Substitutions in a nanobody directed at the sulfur carrier protein ThiS

Target, ThiS: MTDTISITLNGERHVLARPTTARDLVSGLVDKDIAVDGTSVDGTRLGIALAVDGEVIRRGKWSDFTLAEGHSVDIVTAVQGG

Starting nanobody: QVQLVESGGGLVQAGGSLRLSCTASGRTSSIFAMAWFRQAPGKERDRVSAINMILGTTWYHDSVKGRFTISRDNAKNTVYLQMNSLKPEDTAVYYCAANTLLGFRNWRGYDYWGQGTQVTVSS

Co-folded model of the target and the binder:
């Protein structure tokens, strides 16, 4: 009896379990364990910025942000070398 | 509902190459990642390679790095696994899988599976 939510991720509809935090979303996207502060446990750089409904969610706040039905999520990868 | 159809398996000599294809149909917009898994008799199913449909990033199991390449054709909803320098140890049933469960990791996120295609590498 797990409820789901529907979000838009980079313009495409996706279904998530309820509840899913931004940290959970990123962890699933990159297939890596993500620490509470938003860093990868294995020490690699993620190179990701995340915004919800146009507002950037800082890496340190990912674990505190719970996604909701209808959220518009944008994931942007950082430019290497810059 | 998502359906996955694999093709391209077969028998090949060691050192040879095969290209596997997996075409997705149905509600494909829900797929955020696709992967190839393999399972040899008596062994656990292992993830061989994956491609993130959102980020475009790829992942390879250490045993296939440098020999296998995963790629995609978004217009055809198809991913490919180019397998070069094949070894007898690569002999397995290869499965295409799709991950539509964001927030889940590893095999737990792969909720749709193809029927599998046999790859046999003779010495």
């Amino acid at each position: 009896m797990t409820d789901t939510i529907s979000i838009t991720l980079n313009g495409e509809r996706h279904v998530l379990a309820r509840p899913t935090t931004a940290r959970d979303l990123v962890s699933g996207l990159v297939d890596k364990d993500i620490a509470v502060d938003g860093t990868s446990v294995d020490g690699t750089r993620l190179g990701i910025a995340l915004a919800v409904d146009g507002e950037v969610i800082r890496r340190g706040k990912w674990s505190d942000f719970t996604l909701a039905e209808g959220h518009s999520v944008d994931i942007v990868t950082a430019v290497q070398g810059g | 509902q998502v359906q996955l159809v694999e093709s391209g398996g077969g028998l090949v000599q060691a050192g040879g190459s095969l290209r596997l294809s997996c075409t997705a149909s149905g509600r494909t917009s829900s797929i955020f990642a696709m992967a190839w898994f393999r399972q040899a008799p008596g062994k656990e199913r292992d993830r061989v390679s994956a491609i993130n449909m959102i980020l475009g990033t790829t992942w390879y199991h250490d045993s296939v790095k440098g020999r296998f390449t995963i790629s995609r054709d978004n217009a055809k909803n198809t991913v490919y696994l180019q397998m070069n320098s094949l070894k007898p140890e690569d002999t397995a049933v290869y499965y295409c899988a799709a991950n539509t469960l964001l927030g889940f990791r590893n095999w737990r996120g792969y909720d749709y599976w193809g029927q599998g295609t046999q790859v046999t590498v003779s010495s």

The site on ThiS comprises strand residues Leu9, Glu12 to Ala17, Ile48 and Ile75, a helical stretch from Asp24 to Val30, and nearby loops that include Pro19, Asp31 and Asp33. The nanobody approaches it with its three binding loops, CDR1 to CDR3. Numbering runs sequentially along each chain, without an antibody scheme. All structures and outcomes here are model predictions, untested by experiment.

1. Q: What happens with lysine in place of the binder's Ser29 (CDR1) and proline in place of Phe104 (CDR3)? A: The calculation strongly favors the pair, which becomes the running best. Lysine, like serine, only grazes target Glu12 to His14, while position 104 trades target Ala17 for Pro19. The pose shifts: binder Phe32 reaches target Leu25, and binder Thr57 takes over from Asn52 in hydrogen bonding to the target's Leu29 backbone. Proline may stiffen the loop, but neither substitution is tested alone.

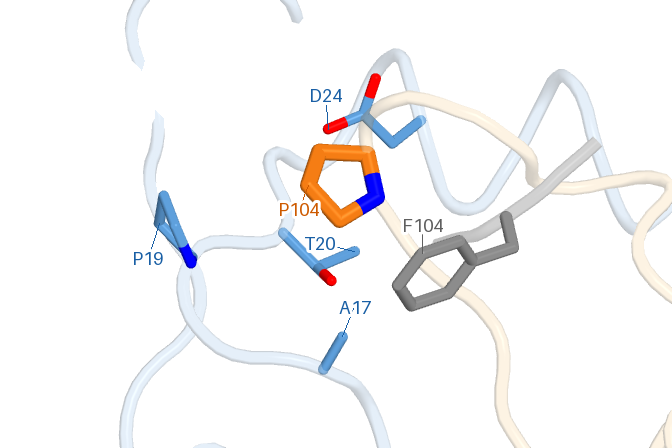
Proline in place of Phe104 near target Ala17, Pro19, Thr20 and Asp24, with the old binder laid onto the new pose (old side chain gray, new orange, target residues blue). Each close-up shows one of several predicted models, with close polar atoms joined by dashes; some don't hold up in repeat predictions, and the text doesn't count them.

2. Q: How does the binder fare with glycine in place of Phe32 (CDR1) and isoleucine in place of Thr100 (CDR3)? A: This candidate is strongly disfavored. The phenylalanine ring lies against target Leu9, Leu25, Gly28 and Leu29; glycine leaves that nonpolar patch, and the pose moves. Isoleucine also loses threonine's faint contact with target Val15, so both may contribute.

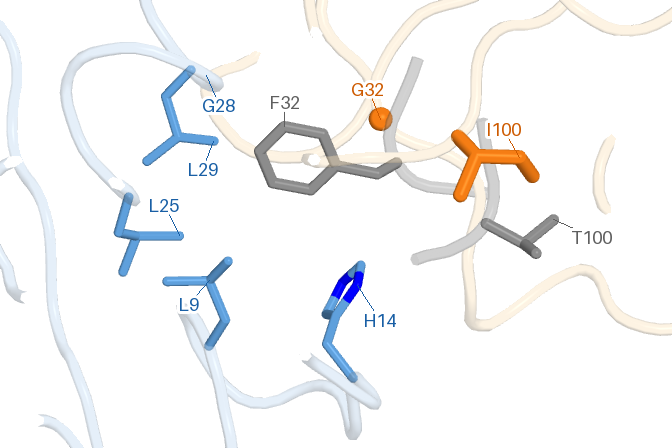
Glycine in place of Phe32 and isoleucine in place of Thr100, with target Leu9, His14, Leu25, Gly28 and Leu29.

3. Q: What about valine in place of Gly56 (CDR2) and phenylalanine in place of Leu101 (CDR3)? A: Together they are computed to be highly unfavorable. Position 56 has no lasting target contact either way. Leucine rests along target Val15 to Ala17, whereas phenylalanine keeps Leu16 and turns toward Leu25 and Leu29. Binder Phe32 loses target Leu25, suggesting that the two rings compete for space.

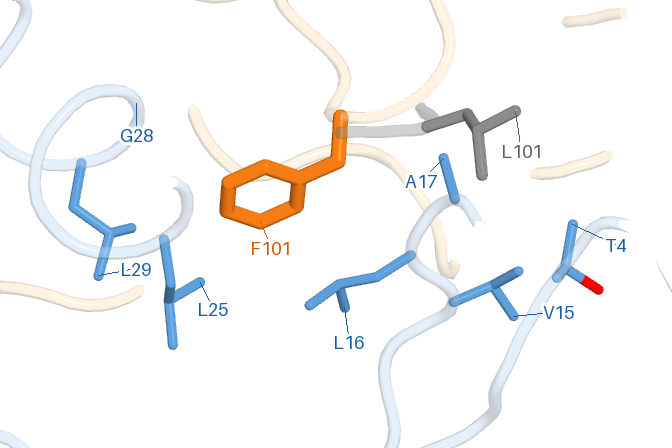
Phenylalanine in place of Leu101, with target Val15 to Ala17, Leu25 and Leu29.

4. Q: What follows from tryptophan in place of Ile54 (CDR2) and tyrosine in place of Gly103 (CDR3)? A: The calculation weighs heavily against them. Isoleucine nestles among target Leu9, His14 and Leu29, and glycine skims target Ala17 and Thr20. With both enlarged, no reliable complex emerges; crowding is plausible but cannot be seen directly.

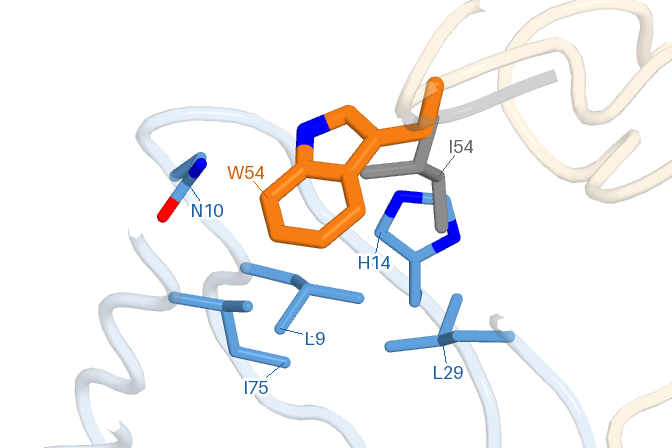
Tryptophan in place of Ile54, with target Leu9, Asn10, His14, Leu29 and Ile75.

5. Q: What does arginine in place of Leu102 (CDR3) do? A: It is disfavored by the calculation. Leucine sits against target Leu16 and Leu25, and its backbone hydrogen bonds with that of target Ala17. Arginine gives up all this and merely brushes Ala17, probably because a long, charged side chain suits the nonpolar spot poorly.

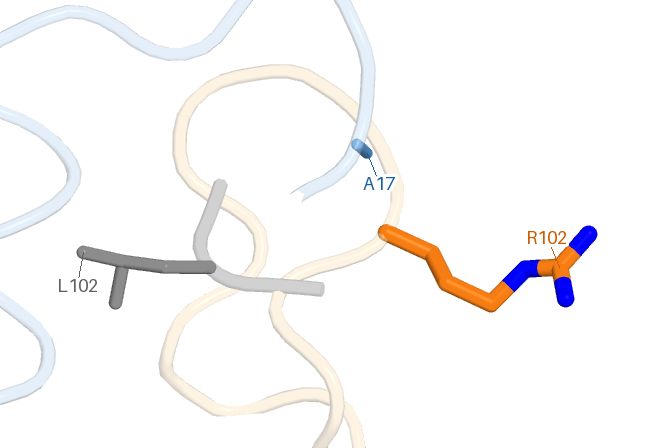
Arginine in place of Leu102 near target Ala17, with the old binder laid onto the new pose.

6. Q: How do aspartate in place of the binder's Lys29 and threonine in place of Ile54 compare with the running best? A: They are computed to be much less favorable. Aspartate gains a salt bridge to target Arg13 and a backbone hydrogen bond with Val15, while threonine keeps target Leu9 and Leu29 but swaps His14 for Asn10. The pose shifts, and binder Asn52, Leu55 and Thr57 lose their contacts with target Leu29. The new polar links apparently do not compensate.

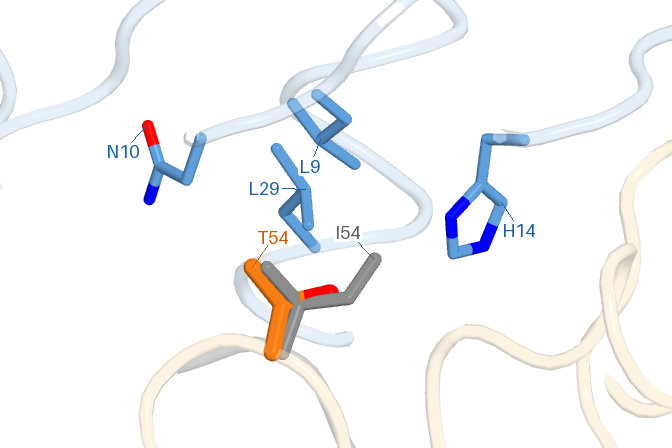
Threonine in place of Ile54, with target Leu9, Asn10, His14 and Leu29.

7. Q: What comes of valine in place of Phe32? A: It is strongly disfavored, and the model cannot place the binder with confidence. Valine is nonpolar too, but presumably too short to span target Leu9, Leu25, Gly28 and Leu29 as the ring does.

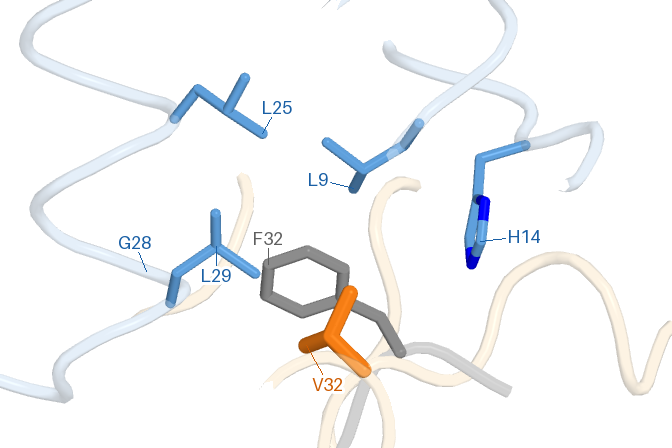
Valine in place of Phe32, with target Leu9, His14, Leu25, Gly28 and Leu29.

8. Q: What is the effect of valine in place of Leu101 and threonine in place of Trp107, both in CDR3? A: The calculation favors this candidate, making it the running best. Valine retains target Val15 and Leu16 but drops Ala17. Threonine gives up tryptophan's hydrogen bond to target Ser27 and its packing against Ser27, Gly28 and Asp31. These losses do not explain the gain, and neither substitution can be credited separately.

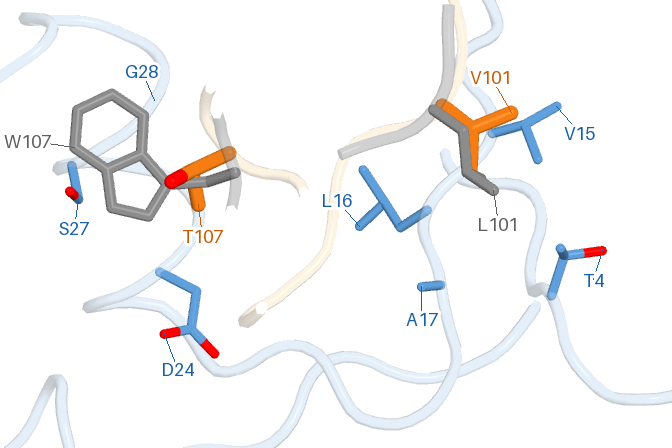
Valine in place of Leu101 and threonine in place of Trp107, with target Val15 to Ala17, Asp24, Ser27 and Gly28.

9. Q: What about valine in place of Pro104? A: The substitution is computed to be unfavorable. Proline lightly touches target Pro19, Thr20 and Asp24, and valine makes no persistent contact. With so little packing at stake, proline's value may lie in restraining the CDR3 backbone.

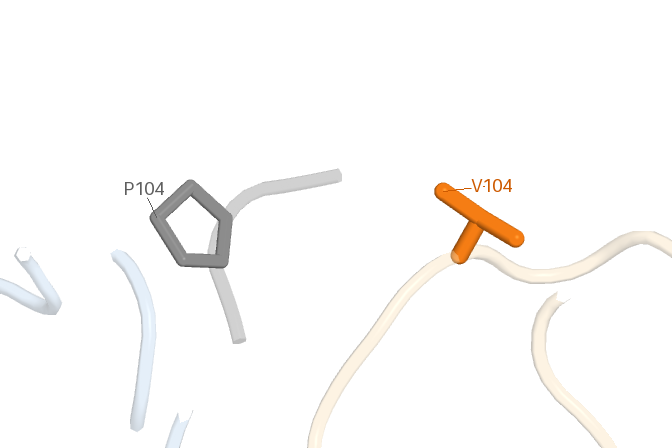
Valine in place of Pro104, with the old binder laid onto the new pose and no target residue close enough to draw.

10. Q: How does tryptophan in place of Thr100 fare? A: It is strongly disfavored by the calculation. Tryptophan packs against target Val15, which threonine only grazes, and the backbone of binder Ser30 gains a hydrogen bond to target His14. The added contacts leave the result unexplained; the bulky ring may disturb the loop itself.

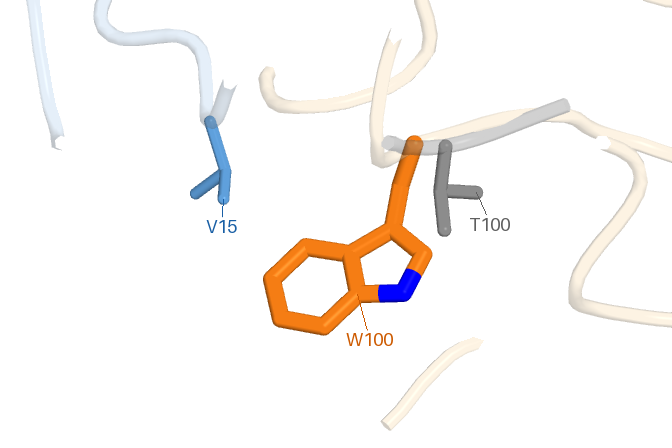
Tryptophan in place of Thr100, with target Val15.

11. Q: What happens with valine in place of Leu102? A: It is computed to be favorable and joins the running best. Like leucine, valine packs against target Leu16 and Leu25 and forms backbone hydrogen bonds with Val15 and Ala17. Nearby, binder Val101 reaches target Ala17, Arg105 meets target Asp33, and Arg108 hydrogen bonds to target Ser27. Valine's compact shape and preference for an extended backbone may help CDR3 settle along the target strand.

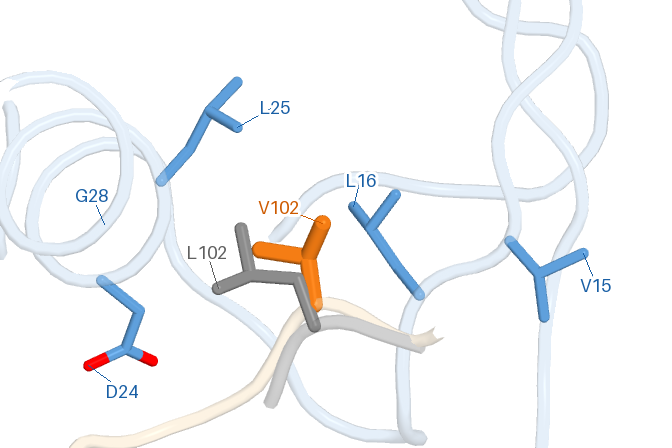
Valine in place of Leu102, with target Val15, Leu16, Asp24, Leu25 and Gly28.

12. Q: What follows from phenylalanine in place of Val101 and leucine in place of Val102? A: The calculation strongly disfavors the combination. Phenylalanine adds target Thr4, and leucine adds target Gly28 and Leu29, but the backbone hydrogen bonds at 102 disappear. Binder Phe32 loses target Leu25, Gly28 and Leu29, so the larger pair seems to displace it.

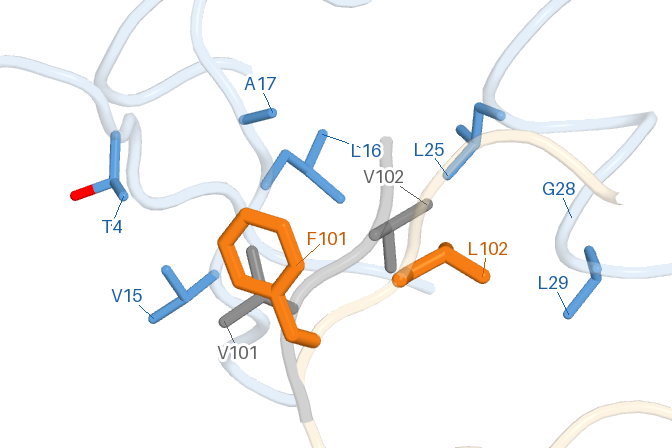
Phenylalanine in place of Val101 and leucine in place of Val102, with target Val15 to Ala17, Leu25, Gly28 and Leu29.

13. Q: What about leucine in place of both Ile31 and Phe32 in the binder's CDR1? A: This is computed to be highly unfavorable, with no dependable pose. Isoleucine only brushes target His14, whereas phenylalanine covers target Leu9, His14, Leu25, Gly28 and Leu29. Losing the ring is the likelier cause, given the result with valine there.

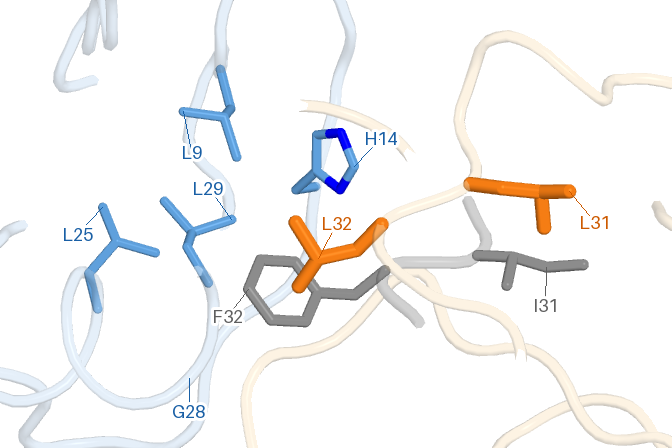
Leucine in place of both Ile31 and Phe32, with target Leu9, His14, Leu25, Gly28 and Leu29.

14. Q: How do tyrosine in place of Asn52 (CDR2) and leucine in place of Thr100 perform? A: Both together are heavily disfavored. Asparagine rests on target Leu29; tyrosine instead hydrogen bonds to target Asp31, which loses its salt bridge with binder Arg47 in the framework. Binder Phe32 also loses target Leu9 and Leu25. Leucine, like threonine, hardly reaches target Val15, but may share the blame.

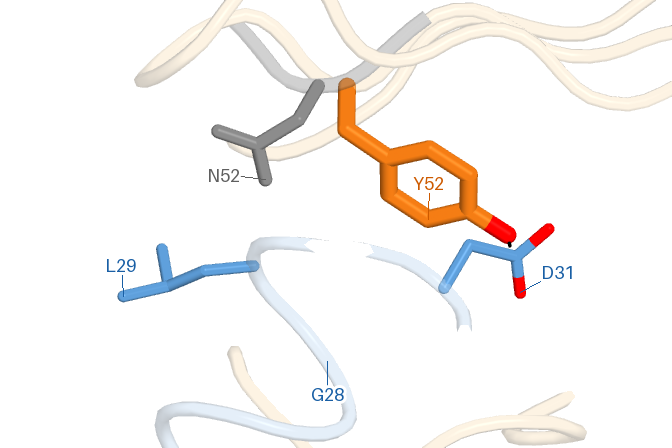
Tyrosine in place of Asn52, with target Gly28, Leu29 and Asp31.

15. Q: What does arginine in place of Thr100 do? A: The calculation comes out strongly against it. Contact with target Val15 remains marginal, while binder Phe32 loses target Leu9 and binder Arg108 loses target Ser27. Every replacement tried here is larger than threonine, suggesting that this position has little spare room within the binder.

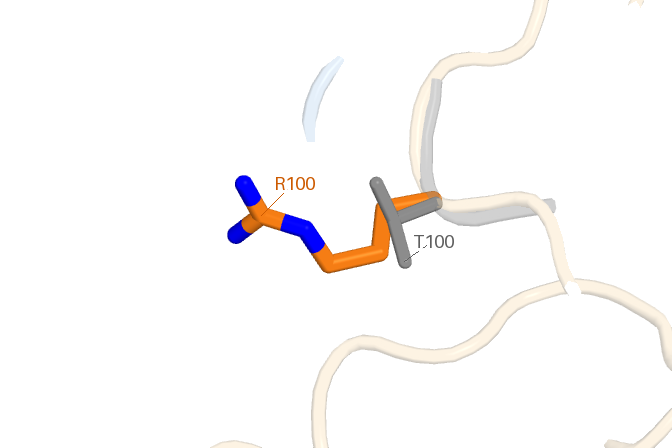
Arginine in place of Thr100, with no target residue close enough to draw.

16. Q: What is the effect of tyrosine in place of the binder's Arg27 (CDR1)? A: It is computed to be roughly neutral, and the running best stands. Neither side chain holds a target contact, which probably explains the tolerance. Binder Ser30 gains contacts with target Arg13 and His14 without clear benefit.

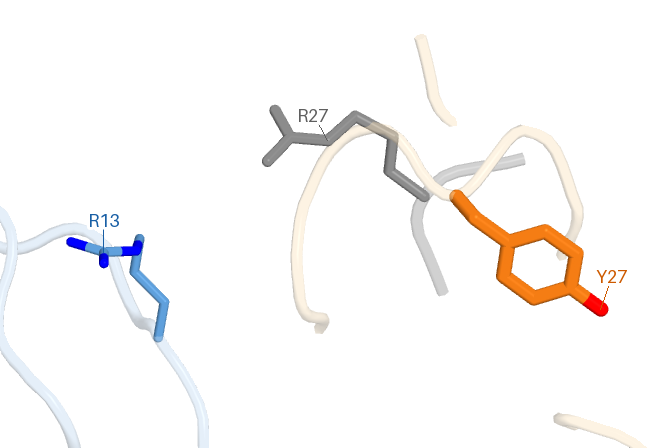
Tyrosine in place of Arg27, with target Arg13.

The best design overall is candidate 11, strongly favored over the start by the calculation. It carries Lys29, Val101, Val102, Pro104 and Thr107.

Final nanobody: QVQLVESGGGLVQAGGSLRLSCTASGRTKSIFAMAWFRQAPGKERDRVSAINMILGTTWYHDSVKGRFTISRDNAKNTVYLQMNSLKPEDTAVYYCAANTVVGPRNTRGYDYWGQGTQVTVSS

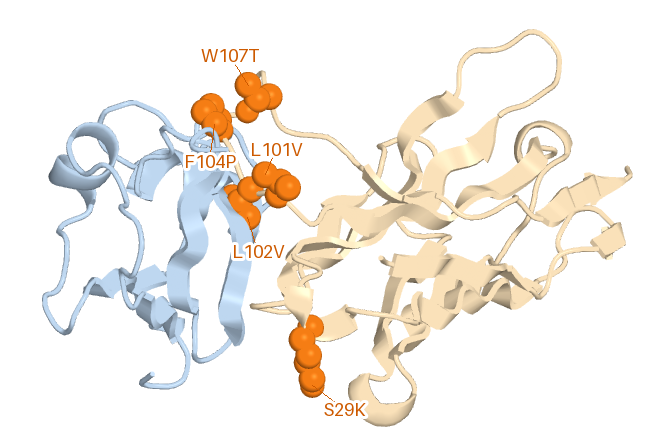
The final complex, with the target pale blue, the binder pale orange and side chains that differ from the start as orange spheres.

Against ThiS, the predictions favor a nonpolar core: the binder's aromatic Phe32 over target Leu9, His14, Leu25, Gly28 and Leu29, with binder Ile54 and Leu55 also meeting target Leu29. In CDR3 they favor compact valines at 101 and 102, the latter pairing its backbone with target Val15 and Ala17, along with threonine at 100 and proline at 104. Around the rim, binder Arg47 and Arg105 form salt bridges with target Asp31 and Asp33, and binder Thr57 and Arg108 hydrogen bond to the target's Leu29 backbone and Ser27, respectively. The predictions disfavor shrinking binder Phe32, enlarging Thr100 or placing arginine at 102. Large rings at binder positions 52, 54, 101 and 103 also warrant caution, although they appear only in paired substitutions.